Minibinder design against a Saccharomycetaceae glutaredoxin domain

A tryptophan stands out at this site, in a loop just ahead of a cysteine, a proline and an aspartate. It belongs to the target, a glutaredoxin domain-containing protein from Saccharomycetaceae, and the binder is a helical miniprotein of 87 residues. All structures and binding outcomes here are computed, not measured.

Target sequence: MSTVADYELKAKELISSNKFFQLIANWCPDCQYTNSILTKFDVLQRFKTLDIGDLPKDEQETWRVAFKNVTGSRNLPTIFIDGRIWATETEIHNCEDGNVLPAKFKEAGLL

Starting binder: NNESDPERLRRQKRLFLAEVRRKTRQYEQFLRDNKYDPDQQREIYGSFKRMFRRAFRKHIGRPDQLRFYRRQFRKYGQRLLRIMRSQ

In silico complex, binder last:
Amino acid sequence: MSTVADYELKAKELISSNKFFQLIANWCPDCQYTNSILTKFDVLQRFKTLDIGDLPKDEQETWRVAFKNVTGSRNLPTIFIDGRIWATETEIHNCEDGNVLPAKFKEAGLL
Amino acid sequence: NNESDPERLRRQKRLFLAEVRRKTRQYEQFLRDNKYDPDQQREIYGSFKRMFRRAFRKHIGRPDQLRFYRRQFRKYGQRLLRIMRSQ
């Protein structure tokens, strides 16, 4: 049986090994929104995605605790670029409302 | 700018209501498509609340309209709560 510490090591590896990484759950409307934006800009395929939504409930919580311990965030979604938290749903919405998504994606190396 | 303040507010309310009606239906369909546990329901309702607040800030964003906002939020929020209670 895996421990929270094991999940923390996995979380660190996912974030450090993938320039573009995201933590999501498929039952979360915020994750559906951000994925729709990534799809619209044809950049979703550049992301390593950990989708915990189909995992047993206790495992979903263990992943979220692990990411909170490692990064300070248990939010769904959390988008990581270059090993750091880059955005959550709120930031993506703000960029869309401000018509600055292409510029922000370009700045991040996604476009 | 030749639009009066009451005309602008009426337009702003119309745009706000159009957005929240559309998005509330999306949340309702999302909730009907699956059964969610109480923790998931709280997260989904939180997402709905943030959407509603964002729509208000985007289209109206006036402190003197907060009673209108709260009234609308209760109305649309009850639709979601009814679906959640049926799960």

The binder's first two helices meet the target around that tryptophan, W27, and the nearby P29. Charged binder side chains reach the target's K57, R64, D30, E89 and D97. Each round mutates the best design so far and is compared with it.

Round 1. Following E43T and R50Q, the complex shows sharply impaired predicted binding. Binder T43 still touches target W27 but loses the salt bridge to target R64, and binder Q50 gives up the one to target D30. Binder D39 also leaves target K57 and lies near the like-charged E61. Lost charge pairing is a likely cause, though the mutations cannot be separated.

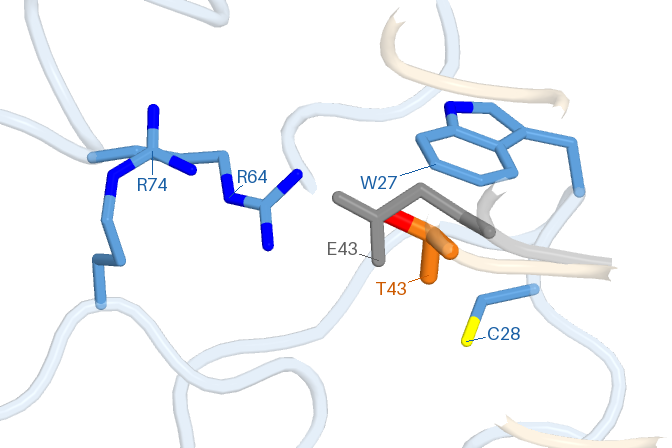
E43T with target W27, C28, R64 and R74, showing the old side chain in gray, the new in orange and target residues in blue. Dashes in these pictures mark polar contacts in a single prediction; a bond that most other predictions lack is treated as absent in the text.

Round 2. Given Q40R and R50D, predicted binding drops steeply. Binder Q40 lies against target W27 and binder R50 pairs with target D30, whereas the variant cannot be placed reliably. An aspartate facing D30 could be repelled, but Q40R may also contribute.

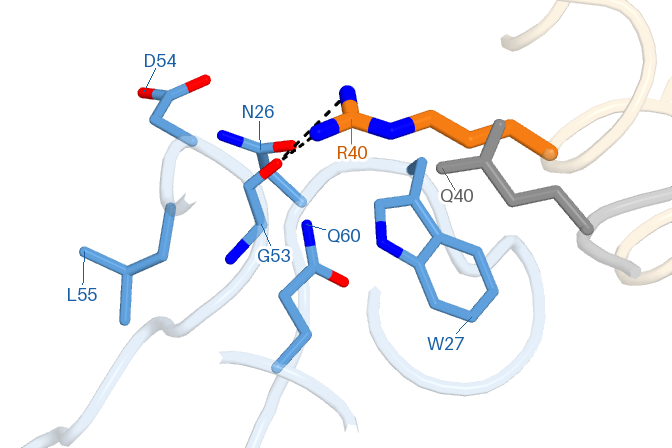
Q40R with target residues including N26, W27 and Q60.

Round 3. Y36L with R54K greatly destabilizes the modelled complex. Binder Y36 rests on target W27, while binder R54 pairs with target E89 and hydrogen-bonds to H93. No dependable pose emerges, so the loss cannot be traced to either the missing ring or the shorter cation.

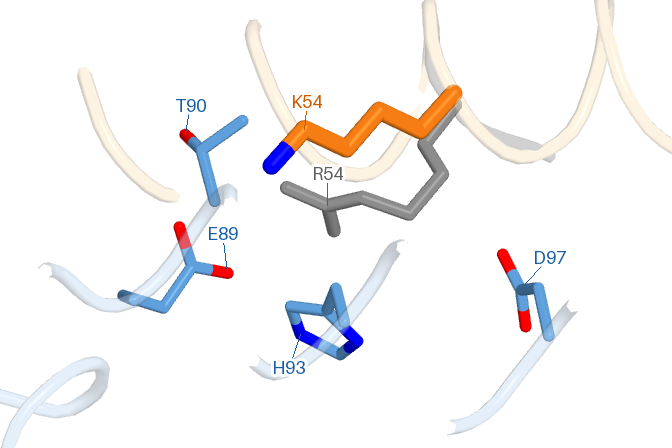
R54K, laid onto the earlier design's pose, with target E89, T90, H93 and D97.

Round 4. D39E and I44P render the binder far less potent in the prediction. The original residues pair with target K57 and cover target P29, respectively; the variant's placement is uncertain. Proline may disrupt the binder's second helix, although its effect is not isolated.

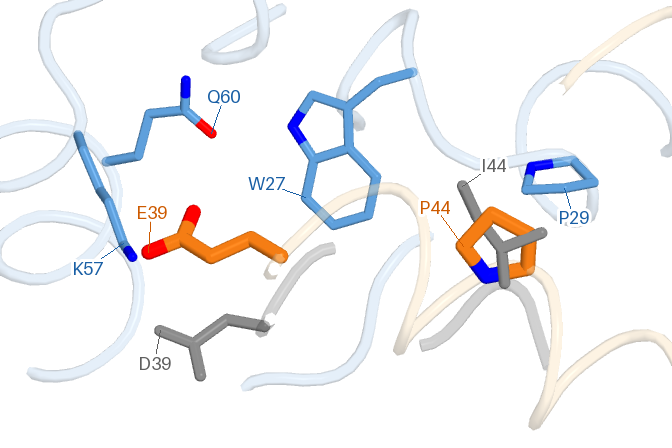
D39E and I44P, laid onto the earlier design's pose, with target W27, P29, K57 and Q60.

Round 5. S47Q and M51W are predicted to make the binder bind better, and both are carried forward. Binder S47 hydrogen-bonds to target D30; the longer Q47 lies against that residue and bonds to its backbone. Binder position 51 makes no lasting contact before or after. Binder I44 gains contact with target W27 as binder Y36 loses it. The glutamine's fit is a plausible explanation, but W51 may help indirectly.

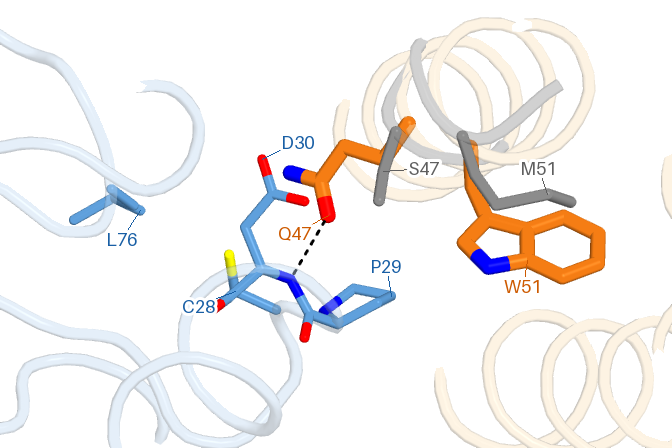
S47Q and M51W with target C28, P29, D30 and L76.

Round 6. In terms of predicted binding, R67D is neither a gain nor a loss, and it is not kept. Neither residue, on the binder's third helix, engages the target, which probably explains why a charge reversal is tolerated.

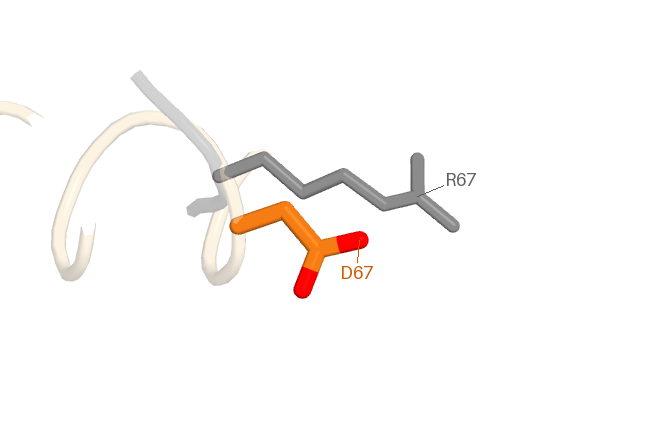
R67D, with no target residue near enough to draw.

Round 7. Following I44L, modelled binding is severely impaired. Binder I44 sits against target W27 and P29, and the leucine variant has no trustworthy pose. Since leucine is just as large and hydrophobic, this spot appears to need isoleucine's particular shape, branched close to the backbone.

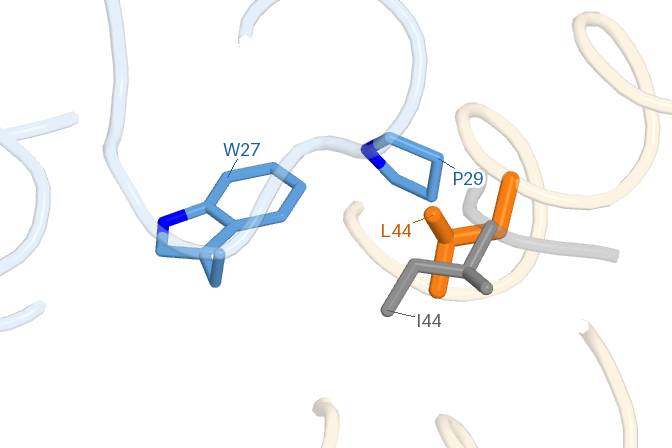
I44L with target W27 and P29.

Round 8. With Q40F and Q47K, expected binding falls a long way. The binder's glutamines contact target W27 and the backbone of D30, respectively, and the variant finds no convincing position. Neither an aromatic ring near the tryptophan nor a cation near the aspartate pays off in this combination.

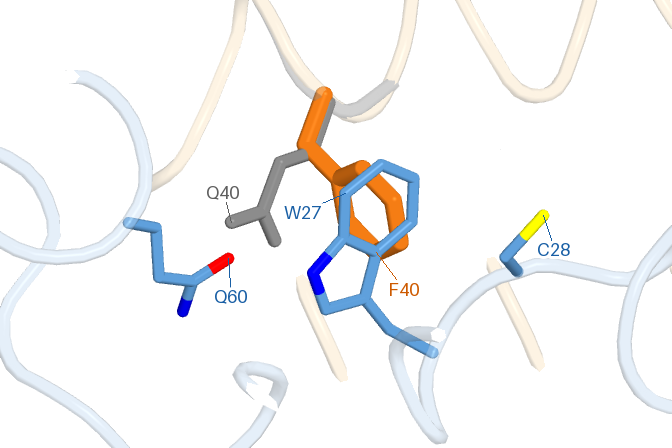
Q40F, laid onto the earlier design's pose, with target W27, C28 and Q60.

Round 9. Y27E with R54M strongly destabilizes the predicted complex. In the best design so far, binder Y27 covers target P29, and binder R54 lies along target H93, hydrogen-bonds to N94 and pairs with D97. The variant adopts a different pose, with binder E27 pairing with target R46 and binder M54 out of steady contact. The new salt bridge apparently cannot replace what is lost.

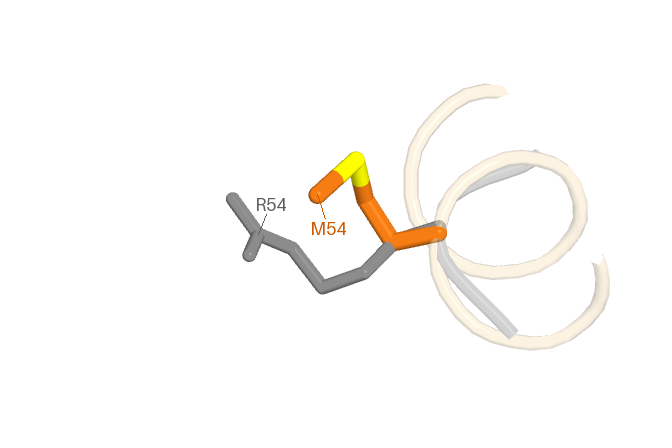
R54M, with the old binder laid onto the new pose and no target residue near enough to draw.

Round 10. Y27I and D39E leave the binder much less potent, as modelled. They replace the ring on target P29 and lengthen the acid paired with target K57. The resulting pose is too uncertain to show which change matters.

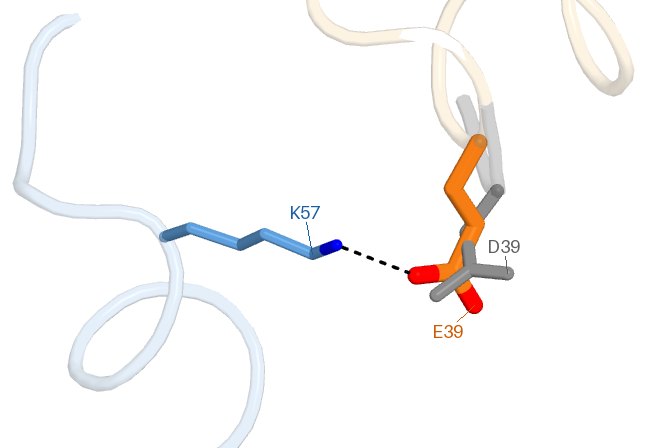
D39E with target K57.

Round 11. Y27F and R54I are expected to make the binder bind far worse. Binder F27 keeps the contact with target P29, and binder Y36 returns to target W27. Binder I54, however, only grazes target T90, abandoning H93, N94 and D97. Losing the arginine's reach and charge seems the likelier cause, though the tyrosine hydroxyl goes too.

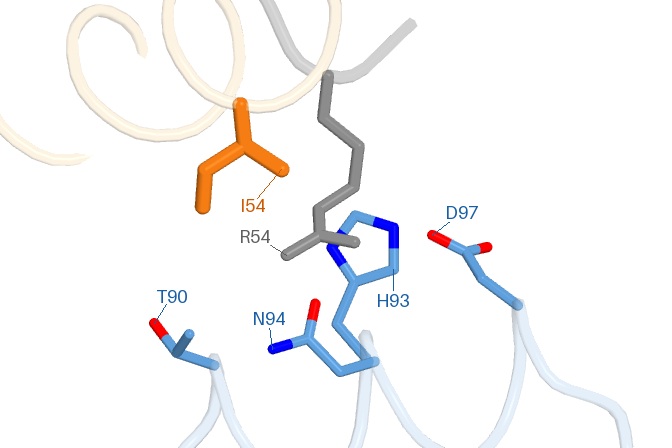
R54I with target T90, H93, N94 and D97.

Round 12. For predicted binding, Y27R with D39S is a large step backward. Binder R27 still meets target P29, but binder S39 merely brushes target K57, without the aspartate's salt bridge. Binder R54 switches from target N94 and D97 to E89, which binder R50 releases. The damage may therefore extend across the charged contacts.

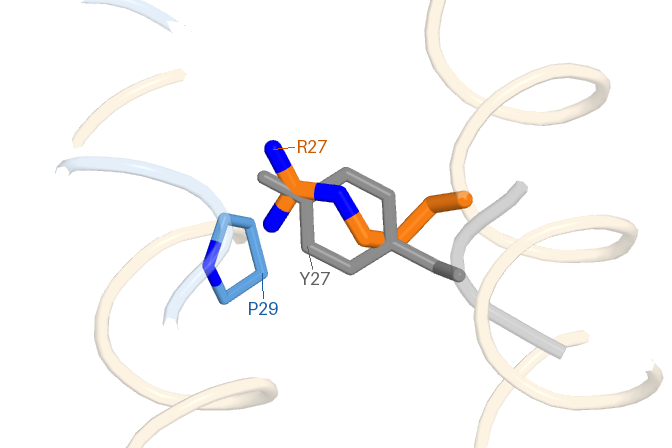
Y27R with target P29.

Round 13. Following F30L and E43I, the complex shows much weaker computed binding. Binder F30 rests against target P29 and Q32, while binder E43 lies along target W27 and pairs with R64. The variant, lacking both ring and charge, has no reliable placement.

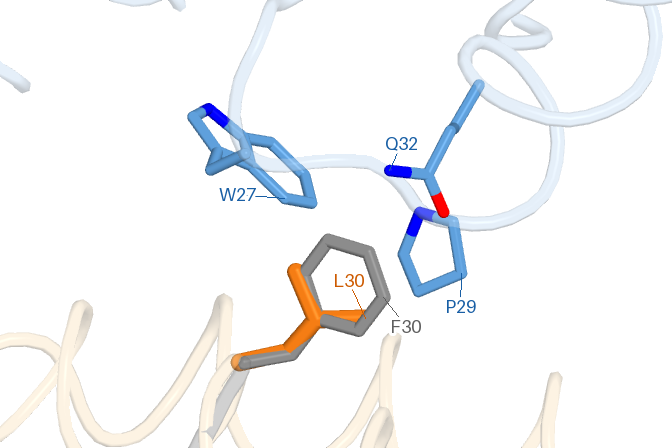
F30L, laid onto the earlier design's pose, with target W27, P29 and Q32.

Round 14. Given Q47M, predicted binding drops heavily. Binder M47 trades the hydrogen bond to the backbone of target D30 for contact with target W27, C28 and L76, and the pose shifts. Binder R50 loses target D30 and E89 to binder K23, binder R22 reaches target D97, and binder D37 leaves target K57. The glutamine's amide may hold the helix in register as a nonpolar side chain cannot.

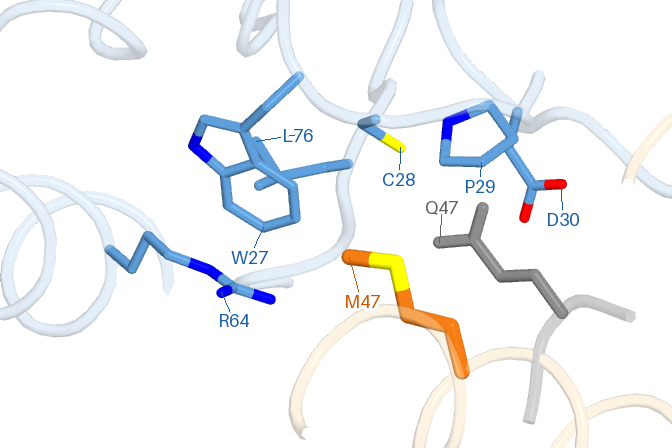
Q47M with target W27, C28, P29, D30, R64 and L76.

Round 15. F30Y with E43D markedly destabilizes the modelled complex. One adds a hydroxyl to the ring on target P29 and Q32; the other shortens the acid that reaches target R64. No credible pose results, suggesting that at least one position tolerates little change.

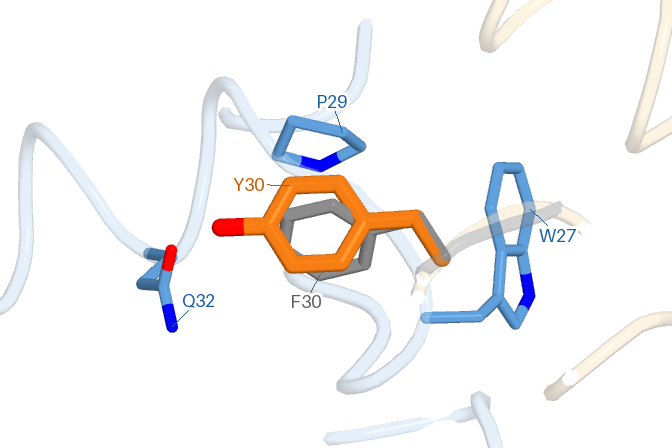
F30Y, laid onto the earlier design's pose, with target W27, P29 and Q32.

Round 16. F30W and E43Y render the binder far less potent by prediction. They enlarge the ring beside target P29 and remove the charge facing target R64. Crowding or lost pairing could be responsible, but the pose is too doubtful to tell.

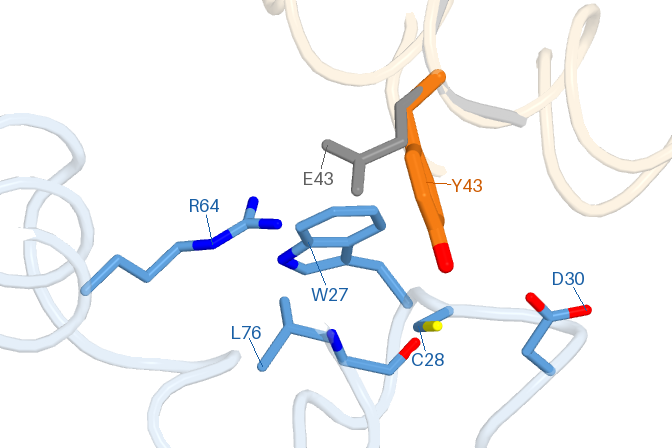
E43Y, laid onto the earlier design's pose, with target W27, C28, D30, R64 and L76.

Round 17. Q47A is predicted to make the binder bind much worse. Binder A47 touches target P29 but cannot replace the side-chain hydrogen bond to target D30. Binder Y36 takes over from I44 at target W27, and binder R50 loses target E89. As with methionine, removing the amide seems to unsettle neighbouring contacts.

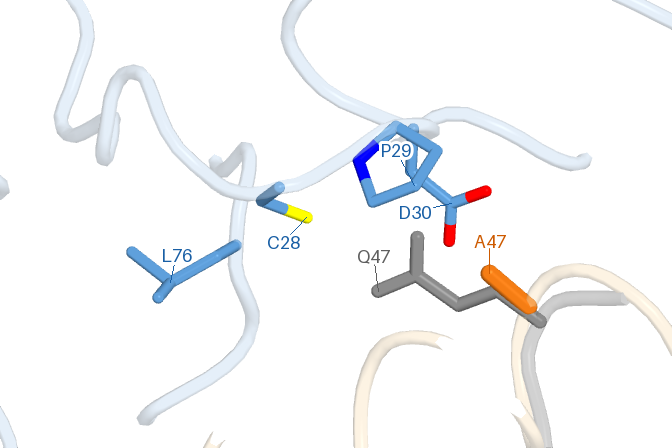
Q47A with target C28, P29, D30 and L76.

Round 18. In terms of predicted binding, R50K improves on the best design so far, and it is carried forward. Binder K50 forms salt bridges with target D30 and E89, just as the arginine does. A compact ammonium group may fit better between these acids, but the contacts do not explain the gain.

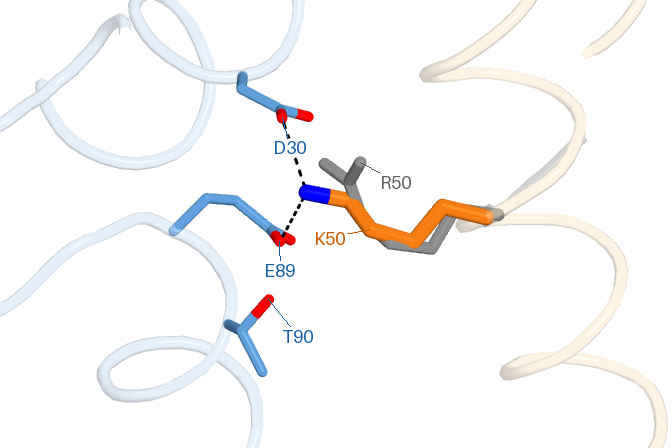
R50K with target D30, E89 and T90.

Round 19. Following Q65L, computed binding is essentially unchanged, and the mutation is not kept. This binder loop position stays clear of the target as either residue, so its polarity probably matters little.

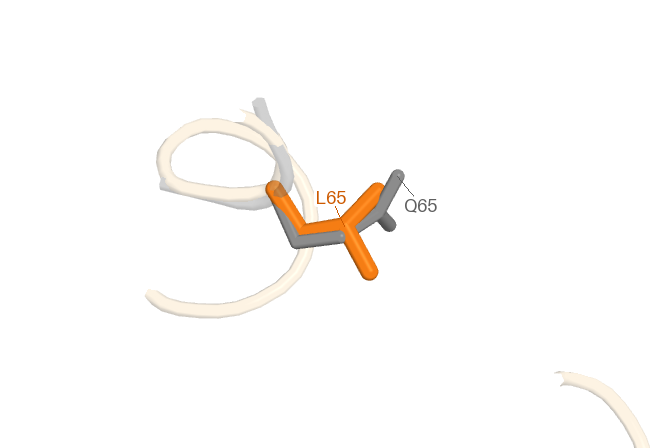
Q65L, with no target residue near enough to draw.

The best design overall comes from round 18 and carries S47Q, R50K and M51W. It is predicted to bind far better than the starting binder, with a confidently modelled interface.

Final binder: NNESDPERLRRQKRLFLAEVRRKTRQYEQFLRDNKYDPDQQREIYGQFKKWFRRAFRKHIGRPDQLRFYRRQFRKYGQRLLRIMRSQ

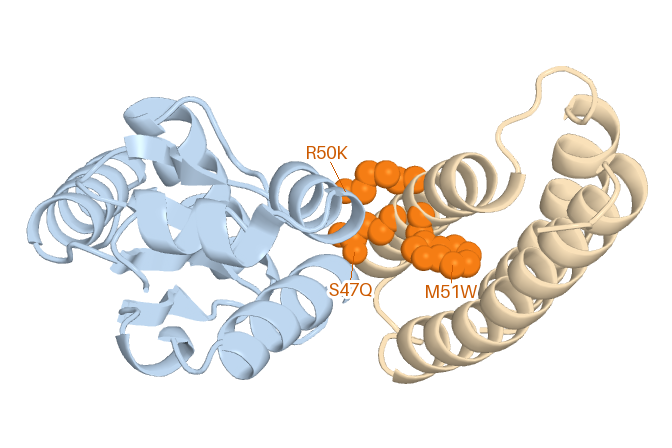
The final complex, with the target in pale blue, the binder in pale orange and side chains that differ from the start as orange spheres.

The predictions favor a closely fitted cover over the target's W27 and P29. Binder I44 touches both, with binder Y27 and F30 against the proline and binder Q40 and E43 along the tryptophan. Beside this patch, they favor glutamine at binder position 47, hydrogen-bonded to the backbone of target D30.

Around that centre, they favor complementary charges: binder D37 and D39 for target K57, binder E43 for target R64, and lysine over arginine at binder position 50 for target D30 and E89. Binder R54 spans target H93, N94 and D97, with binder K58 also pairing with D97.

The clearest things to avoid are leucine at binder position 44 and methionine or alanine at 47. Changes at binder positions 27, 30, 36, 39, 40, 43 and 54 fare poorly only in pairs, so their individual needs are less certain, as is the value of binder W51. The modelled interface disfavors losing its charge pairs, and even conservative substitutions within it deserve testing one at a time.